# A nanobody interface on bacterial DNA primase

## The target surface

The nanobody covered a mostly helical surface of bacterial DNA primase, where tyrosines lay among glutamates, together with a neighbouring serine-rich loop and a short stretch of strand. All structures and outcomes here were computed, so the rankings reflect predictions and not measured affinities.

Target sequence: MEPQVIHLDIAKMPLTDFMKALGQEHPVAADGDLRIYNSPYDSSAKGTMVINVRTNLWRDTKSGANGGIYDLAYEMTGCANKSELNRYIAGEMNALQKKQLKAEEKTEPPKPKRKMRL

Starting nanobody: ELQLVESGGGLVQAGGSLTVSCAASGFAIRRFRMGWSRQAPGKERELVAGITVFGTTDYADTVKGRFTISRDNAKNTLYLQMNSLKPEDTAMYYCARPRGGRGSGNLEKWAWGQGTQVTVSG

Folding the sequences together gives this model.
Amino acid sequence: MEPQVIHLDIAKMPLTDFMKALGQEHPVAADGDLRIYNSPYDSSAKGTMVINVRTNLWRDTKSGANGGIYDLAYEMTGCANKSELNRYIAGEMNALQKKQLKAEEKTEPPKPKRKMRL
Amino acid sequence: ELQLVESGGGLVQAGGSLTVSCAASGFAIRRFRMGWSRQAPGKERELVAGITVFGTTDYADTVKGRFTISRDNAKNTLYLQMNSLKPEDTAMYYCARPRGGRGSGNLEKWAWGQGTQVTVSG
Repeated sequence: MEPQVIHLDIAKMPLTDFMKALGQEHPVAADGDLRIYNSPYDSSAKGTMVINVRTNLWRDTKSGANGGIYDLAYEMTGCANKSELNRYIAGEMNALQKKQLKAEEKTEPPKPKRKMRL
Repeated sequence: ELQLVESGGGLVQAGGSLTVSCAASGFAIRRFRMGWSRQAPGKERELVAGITVFGTTDYADTVKGRFTISRDNAKNTLYLQMNSLKPEDTAMYYCARPRGGRGSGNLEKWAWGQGTQVTVSG
């Protein structure tokens, strides 16, 4: 079948990569090990998501919610079932990967044509 | 910027059918639990239908079997098909998602659109 992505490594996946999948390509600020983002689940909360890239943990300075990647997926979905959380995370990462591949295809130069010889 | 814009409301006879729509912008609806709520004059707002990120649906007992929630992730649009309408279904209908995460039952923490009026006569 297709390559099986990764149920094994989701807990180690960088939160900054998951933030890209959730639509935030770049933090709004950085300070040492910290990356500051707008909330991926609260559209009124700007600059409230703090990710520590060394520990791979996050904190929402508005609500006090915090944790790792599964806790963030829980905040997004409201689902505590770990199998469903894995599916959610993998699904968003797959969608990001497809978007990035499509962008790379757009920048690829046209293939040269080969002349026929008789 | 998050926006939810409901449409498709109107006047319909009892026993009739109506579909309301919600166009979402500023976020991808596939990432969130979505719902429809309604508020009748003099009543509290109630959640009448919900759909999870995985497509599982739930309904208030008062509409179960008559209403169907669905979404089109490609069009970023949520739908509520309402059949066998009753005068008691008369309300402003709102498209909604959780504002603070977790798809909580706390309606105060949901983001809402402006609503579309459904009036059932007869």

Residues are numbered sequentially along each chain, not by an antibody scheme. In the binder's CDR1, R30 and R31 formed salt bridges with target E92, R31 also reached A21, L22 and Y88, and F32 lay against Y41 and M76. In CDR2, V53 rested on target T77 and Y88, and F54 on E84 and R87. In CDR3, R97 hydrogen-bonded to the backbone of target Y41, while R102 lay along Y74 and E75 and formed a salt bridge with the latter. Framework residue L2 touched target S43.

## CDR3 beside target Y41 and E75

The first variant combined F32D, G101N and R102Y, and it greatly underperformed the starting design in silico. It could not be placed on the target with confidence. The substitutions replaced the ring against target Y41 and M76 with a charge, enlarged a glycine near E75 and removed the arginine paired with E75. Any of these could have been responsible.

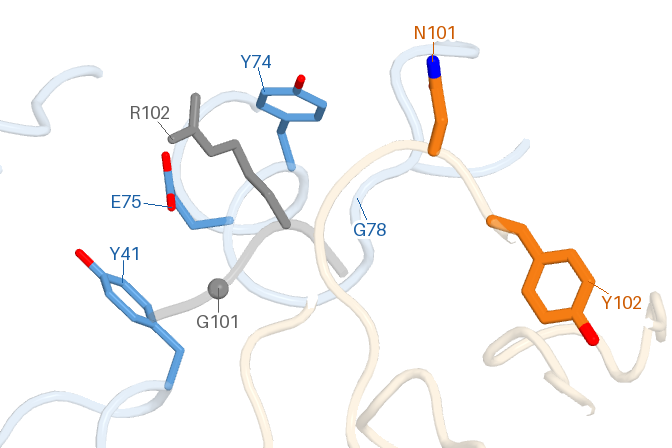
Binder R102Y and G101N, overlaid on the earlier pose near target Y41, Y74, E75 and G78, with old side chains in gray, new ones in orange and target residues in blue. The close-ups each come from a single predicted structure, whose polar contacts are dashed; the text counts only contacts that most of the models share.

R99M, also made in the starting design, was predicted to strengthen binding greatly. The arginine had only grazed the target loop from Y41 to S44, whereas methionine settled against D42 and S43. Further along CDR3, the backbone of G101 gained hydrogen bonds to target Y74 and E75, and that of R102 to E75. A flexible, uncharged side chain may have let the whole loop seat more closely. This became the best design so far.

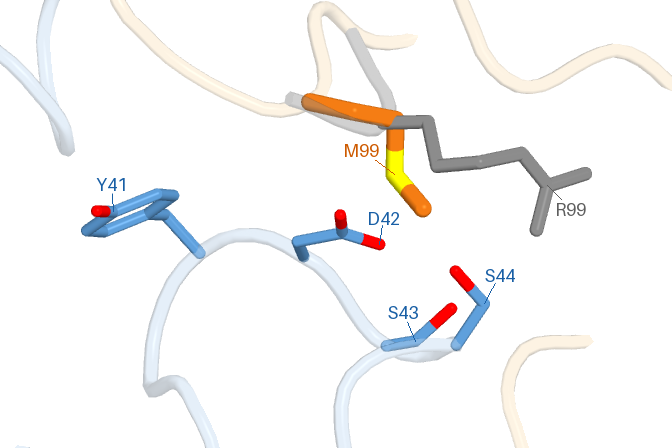
Binder R99M beside target Y41, D42, S43 and S44.

With R102Y added to that design, the modelled interface deteriorated sharply. Tyrosine spread along target residues Y74 to G78 but gave up the arginine's contact with A65 and its salt bridge with E75. Although binder G103 gained a hydrogen bond to E75, G101 lost backbone bonds to Y74 and E75, and M99 left S43. The ring seemed to make its contacts at its neighbours' expense, and arginine was kept.

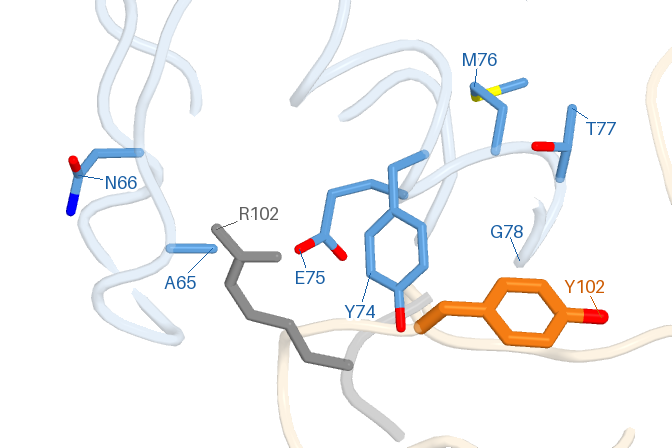
Binder R102Y with target A65, N66 and the stretch from Y74 to G78.

The predicted effect of G101L was negative. Glycine had bonded to target Y74 and E75 through its backbone. Leucine added side-chain contact with both, but the hydrogen bonds to Y74 and to the backbone of E75 disappeared. Binder R102 also exchanged its contact with target A65 for a salt bridge with D71, suggesting that so large a side chain displaced the loop.

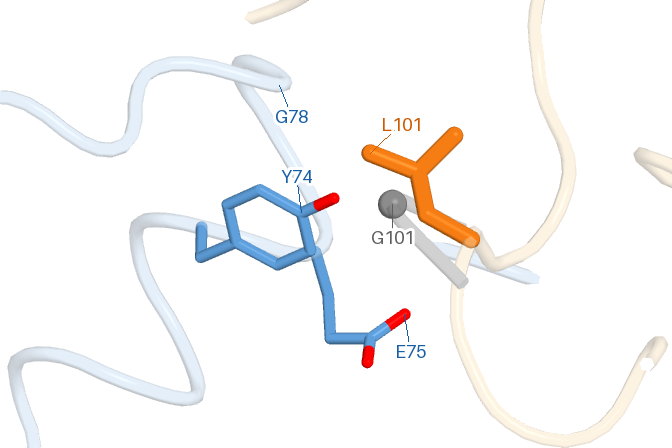
Binder G101L next to target Y74, E75 and G78.

G100P was predicted to weaken binding severely. The glycine had only brushed target Y41 and E75, yet with proline no reliable binding arrangement emerged. Proline restricts the backbone and lacks an amide hydrogen, so it probably prevented a conformation that CDR3 needed here.

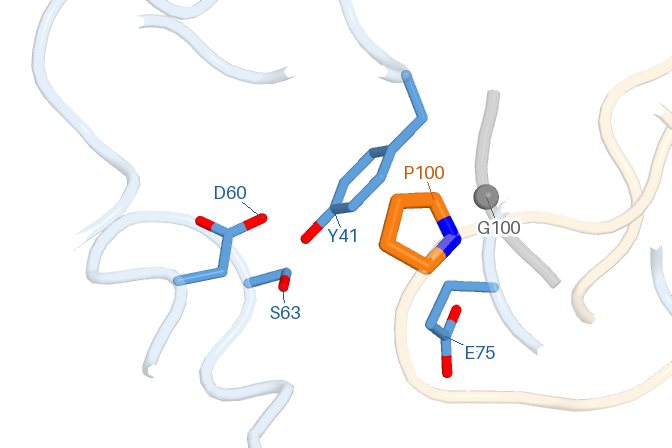
Binder G100P among target Y41, D60, S63 and E75.

G101A outperformed the best design so far in silico. Alanine added side-chain contact with target Y74 and E75 and lost the hydrogen bond to Y74, as leucine had, but it preserved the bond between its own backbone and that of E75. A methyl group was apparently small enough to add packing without separating the main chains. G101A was carried forward with R99M.

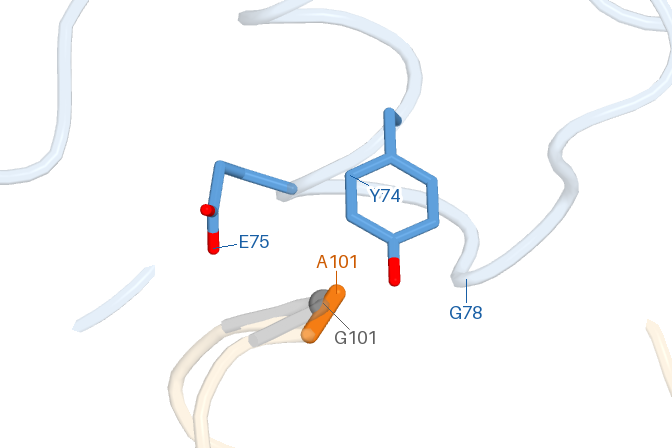
Binder G101A next to target Y74, E75 and G78.

## CDR1, CDR2 and the flanks of CDR3

Together, R31A, R33N and R102K had a strongly negative predicted effect. Alanine lost the arginine's salt bridge with target E92 and its hydrogen bonds to the A21 and L22 backbone. Binder N33 gained a bond to the backbone of target T77, but K102 left A65 and scarcely reached E75. The nanobody shifted, with F54 moving from target R87 toward T77 and C79, F32 leaving Y41 and L2 leaving S43. The loss could not be assigned to any one substitution.

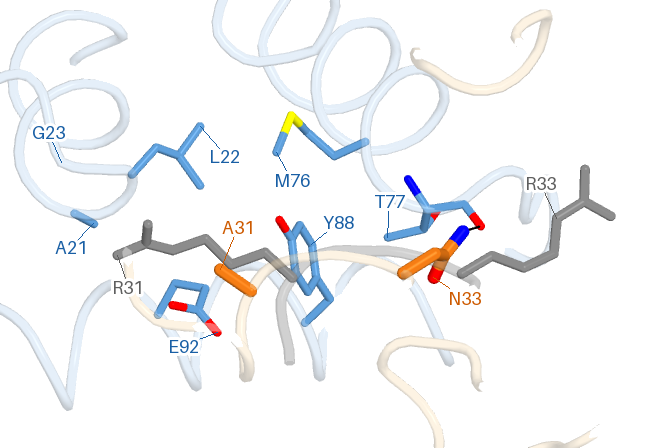
Binder R31A and R33N with target A21, L22, M76, T77, Y88 and E92.

F54N made the modelled interface deteriorate markedly. Phenylalanine had rested against target E84, R87 and Y88, while the asparagine variant had no dependable placement. The aliphatic portions of glutamate and arginine, together with a tyrosine ring, can make a good seat for an aromatic group, and a short polar amide was probably a poor replacement.

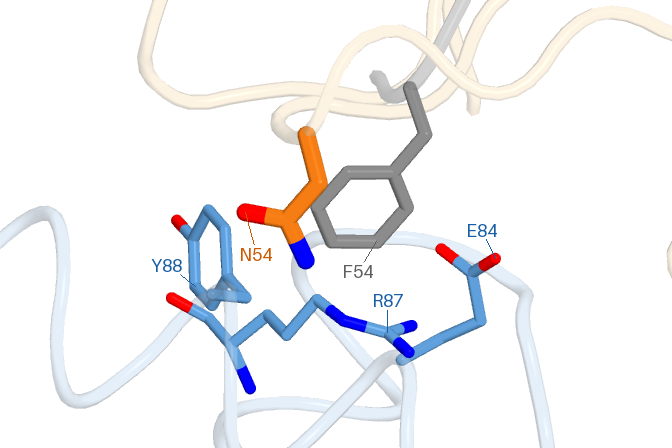
Binder F54N facing target E84, R87 and Y88.

S104L left predicted binding essentially unchanged. Serine had made no steady contact, and leucine only skimmed target G78, while binder R102 lost its backbone hydrogen bond to E75. This position appeared to lie at the rim, where a larger hydrophobic group had little to cover. Serine was retained.

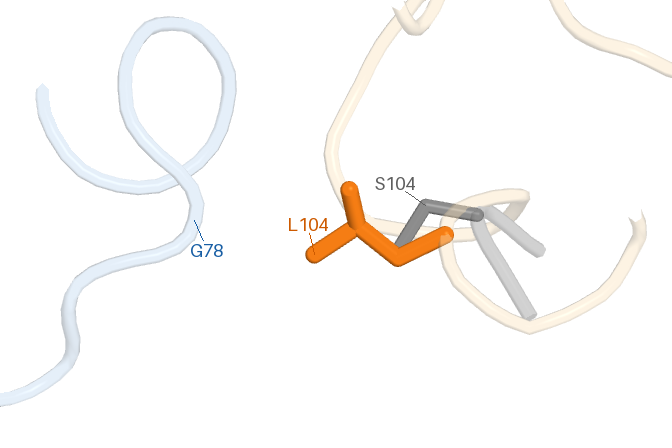
Binder S104L near target G78.

M99R, which restored the starting residue in the presence of A101, underperformed in silico. Arginine kept contact with target D42 and formed a salt bridge with it, and a hydrogen bond to S43 replaced the methionine's packing there. These polar contacts may not have repaid the cost of drawing a charged group out of water. Methionine was thus preferred in both backgrounds, and it stayed.

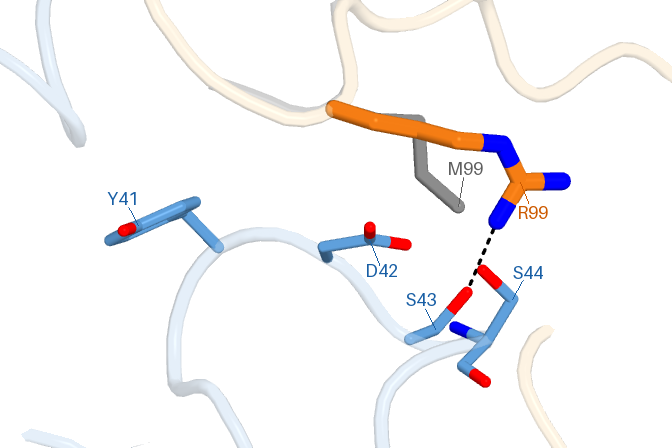
Binder M99R beside target Y41, D42, S43 and S44.

When I29M, R33P and T52N were introduced together, the modelled interface improved. Binder R33 had hardly touched target M76 and T77, whereas proline sat against T77. N52 came just within reach of target C79, where threonine had made no steady contact, and position 29 had none before or after. The proline's packing offered a plausible explanation, but no variant separated it from its companions. All three entered the best design so far.

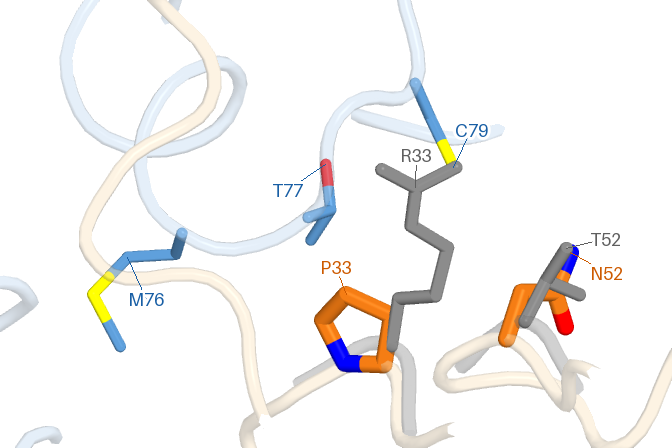
Binder R33P and T52N near target M76, T77 and C79.

## Binder R31 and the start of CDR3

The combination of R31Y, F32L and R97K was predicted to weaken binding greatly. Binder R31 had linked target A21, L22 and E92, F32 had covered Y41 and M76, and R97 had bonded to the Y41 backbone. With all three replaced, no trustworthy complex was obtained. Leucine kept the hydrophobicity and lysine the charge, so shape and reach may have mattered, although the tyrosine could equally have been the cause.

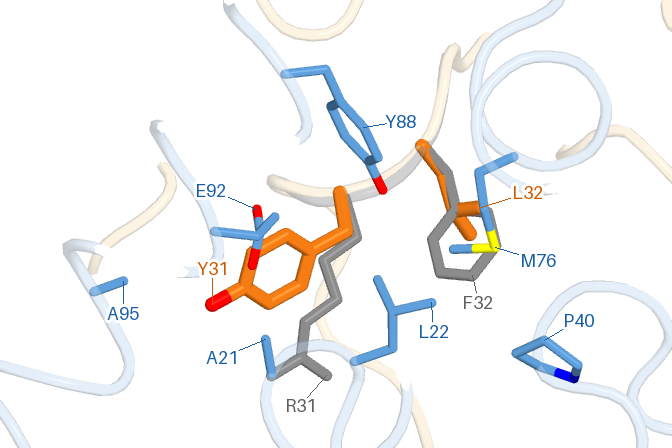
Binder R31Y and F32L, overlaid on the earlier pose near target A21, L22, P40, M76, Y88 and E92.

A variant carrying R31K, F54I and M99I underperformed by a wide margin in silico. Its position on the target was uncertain, so new contacts could not be read. Lysine has fewer hydrogen-bond donors to offer target A21 and L22, and branched isoleucine might have fitted poorly where the ring met Y88 or where methionine met D42 and S43. The individual effects remained unresolved.

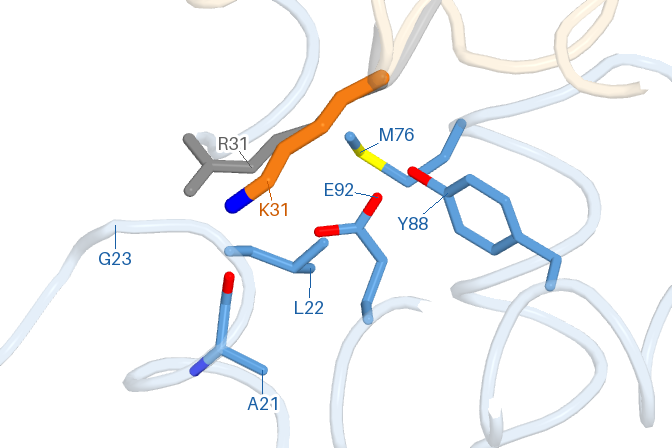
Binder R31K, overlaid on the earlier pose near target A21, L22, G23, M76, Y88 and E92.

For R31Y, P98F and G100F, the predicted effect was strongly negative, and again no convincing placement was found. Besides removing the arginine paired with target E92, this variant put large rings at two CDR3 positions that had only lightly touched Y41. Crowding or an altered loop shape was plausible, but no single substitution could be blamed.

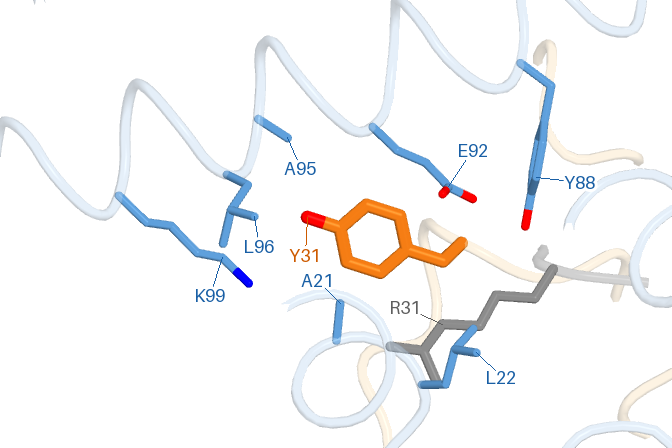
Binder R31Y among target A21, L22, Y88, E92, A95, L96 and K99.

With R97D alone, the modelled interface deteriorated severely. Arginine had donated a hydrogen bond to the backbone of target Y41, and the aspartate variant could not be positioned reliably. Aspartate is much shorter and cannot donate that bond, and its negative charge may also have been unwelcome near target D42.

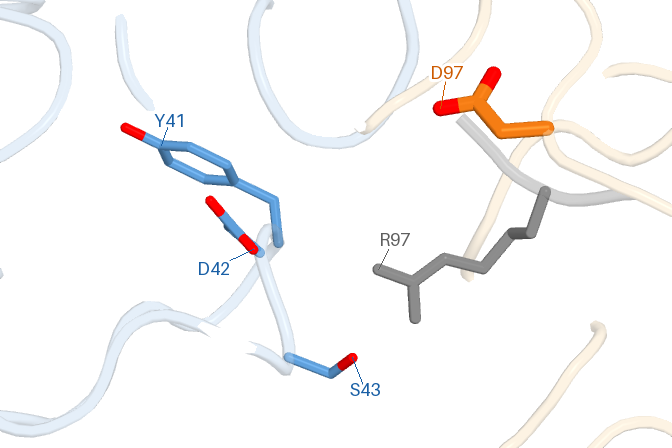
Binder R97D, overlaid on the earlier pose beside target Y41, D42 and S43.

G100I greatly underperformed the best design so far in silico. Isoleucine made fuller contact with target Y41 than glycine had, but binder M99 lost its hold on S43. Taken with G100P, this suggested that position 100 depended on glycine's small size or backbone freedom, for which added packing was no substitute.

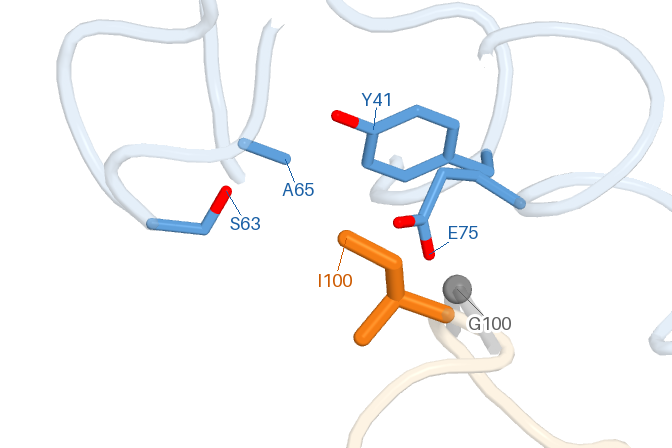
Binder G100I among target Y41, S63, A65 and E75.

The predicted effect of R31M was about neutral. Methionine kept the packing against target L22 and E92 and the backbone hydrogen bond to Y88, but lost the salt bridge and the bonds to the A21 and L22 backbone. Elsewhere, binder R102 gained a hydrogen bond to the backbone of target S63. The arginine's long aliphatic stem may have mattered more than its charge, or the new bond may have compensated. R31 was kept.

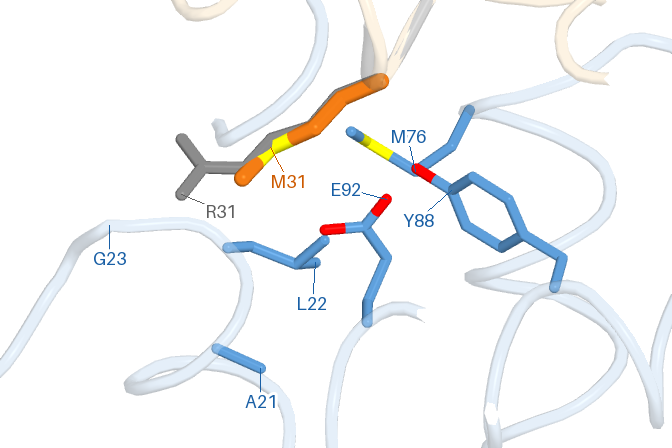
Binder R31M with target A21, L22, G23, M76, Y88 and E92.

## The whole interface

The best design overall carried I29M, R33P, T52N, R99M and G101A. It greatly outperformed the starting nanobody in silico, and its interface was predicted with confidence.

Final nanobody: ELQLVESGGGLVQAGGSLTVSCAASGFAMRRFPMGWSRQAPGKERELVAGINVFGTTDYADTVKGRFTISRDNAKNTLYLQMNSLKPEDTAMYYCARPMGARGSGNLEKWAWGQGTQVTVSG

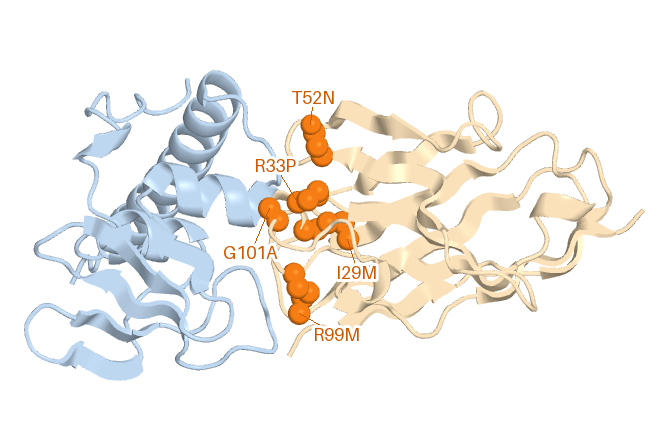
The final complex, with the target in pale blue, the binder in pale orange and the side chains that differ from the start as orange spheres.

Across the target's helices, the predictions favored aromatic and aliphatic packing. The clearest case was binder F54 against target E84, R87 and Y88, where a small polar residue fared badly. Binder F32, P33 and V53 extended the packing over target Y41, M76, T77 and Y88, and R30 paired with E92, although none was tested alone. At binder position 31, either arginine or methionine supplied a long side chain against target L22 and E92.

In CDR3, the predictions favored arginine at 97 for the target Y41 backbone, methionine at 99 against D42 and S43, glycine at 100, alanine at 101 against Y74 and E75, and arginine over tyrosine at 102, near A65 and E75. They disfavored an acidic residue at 97, a rigid or branched one at 100 and a bulky one at 101. On this surface, the models preferred modest additions of packing that left the CDR3 backbone bonded to target E75 and kept neighbouring contacts in place.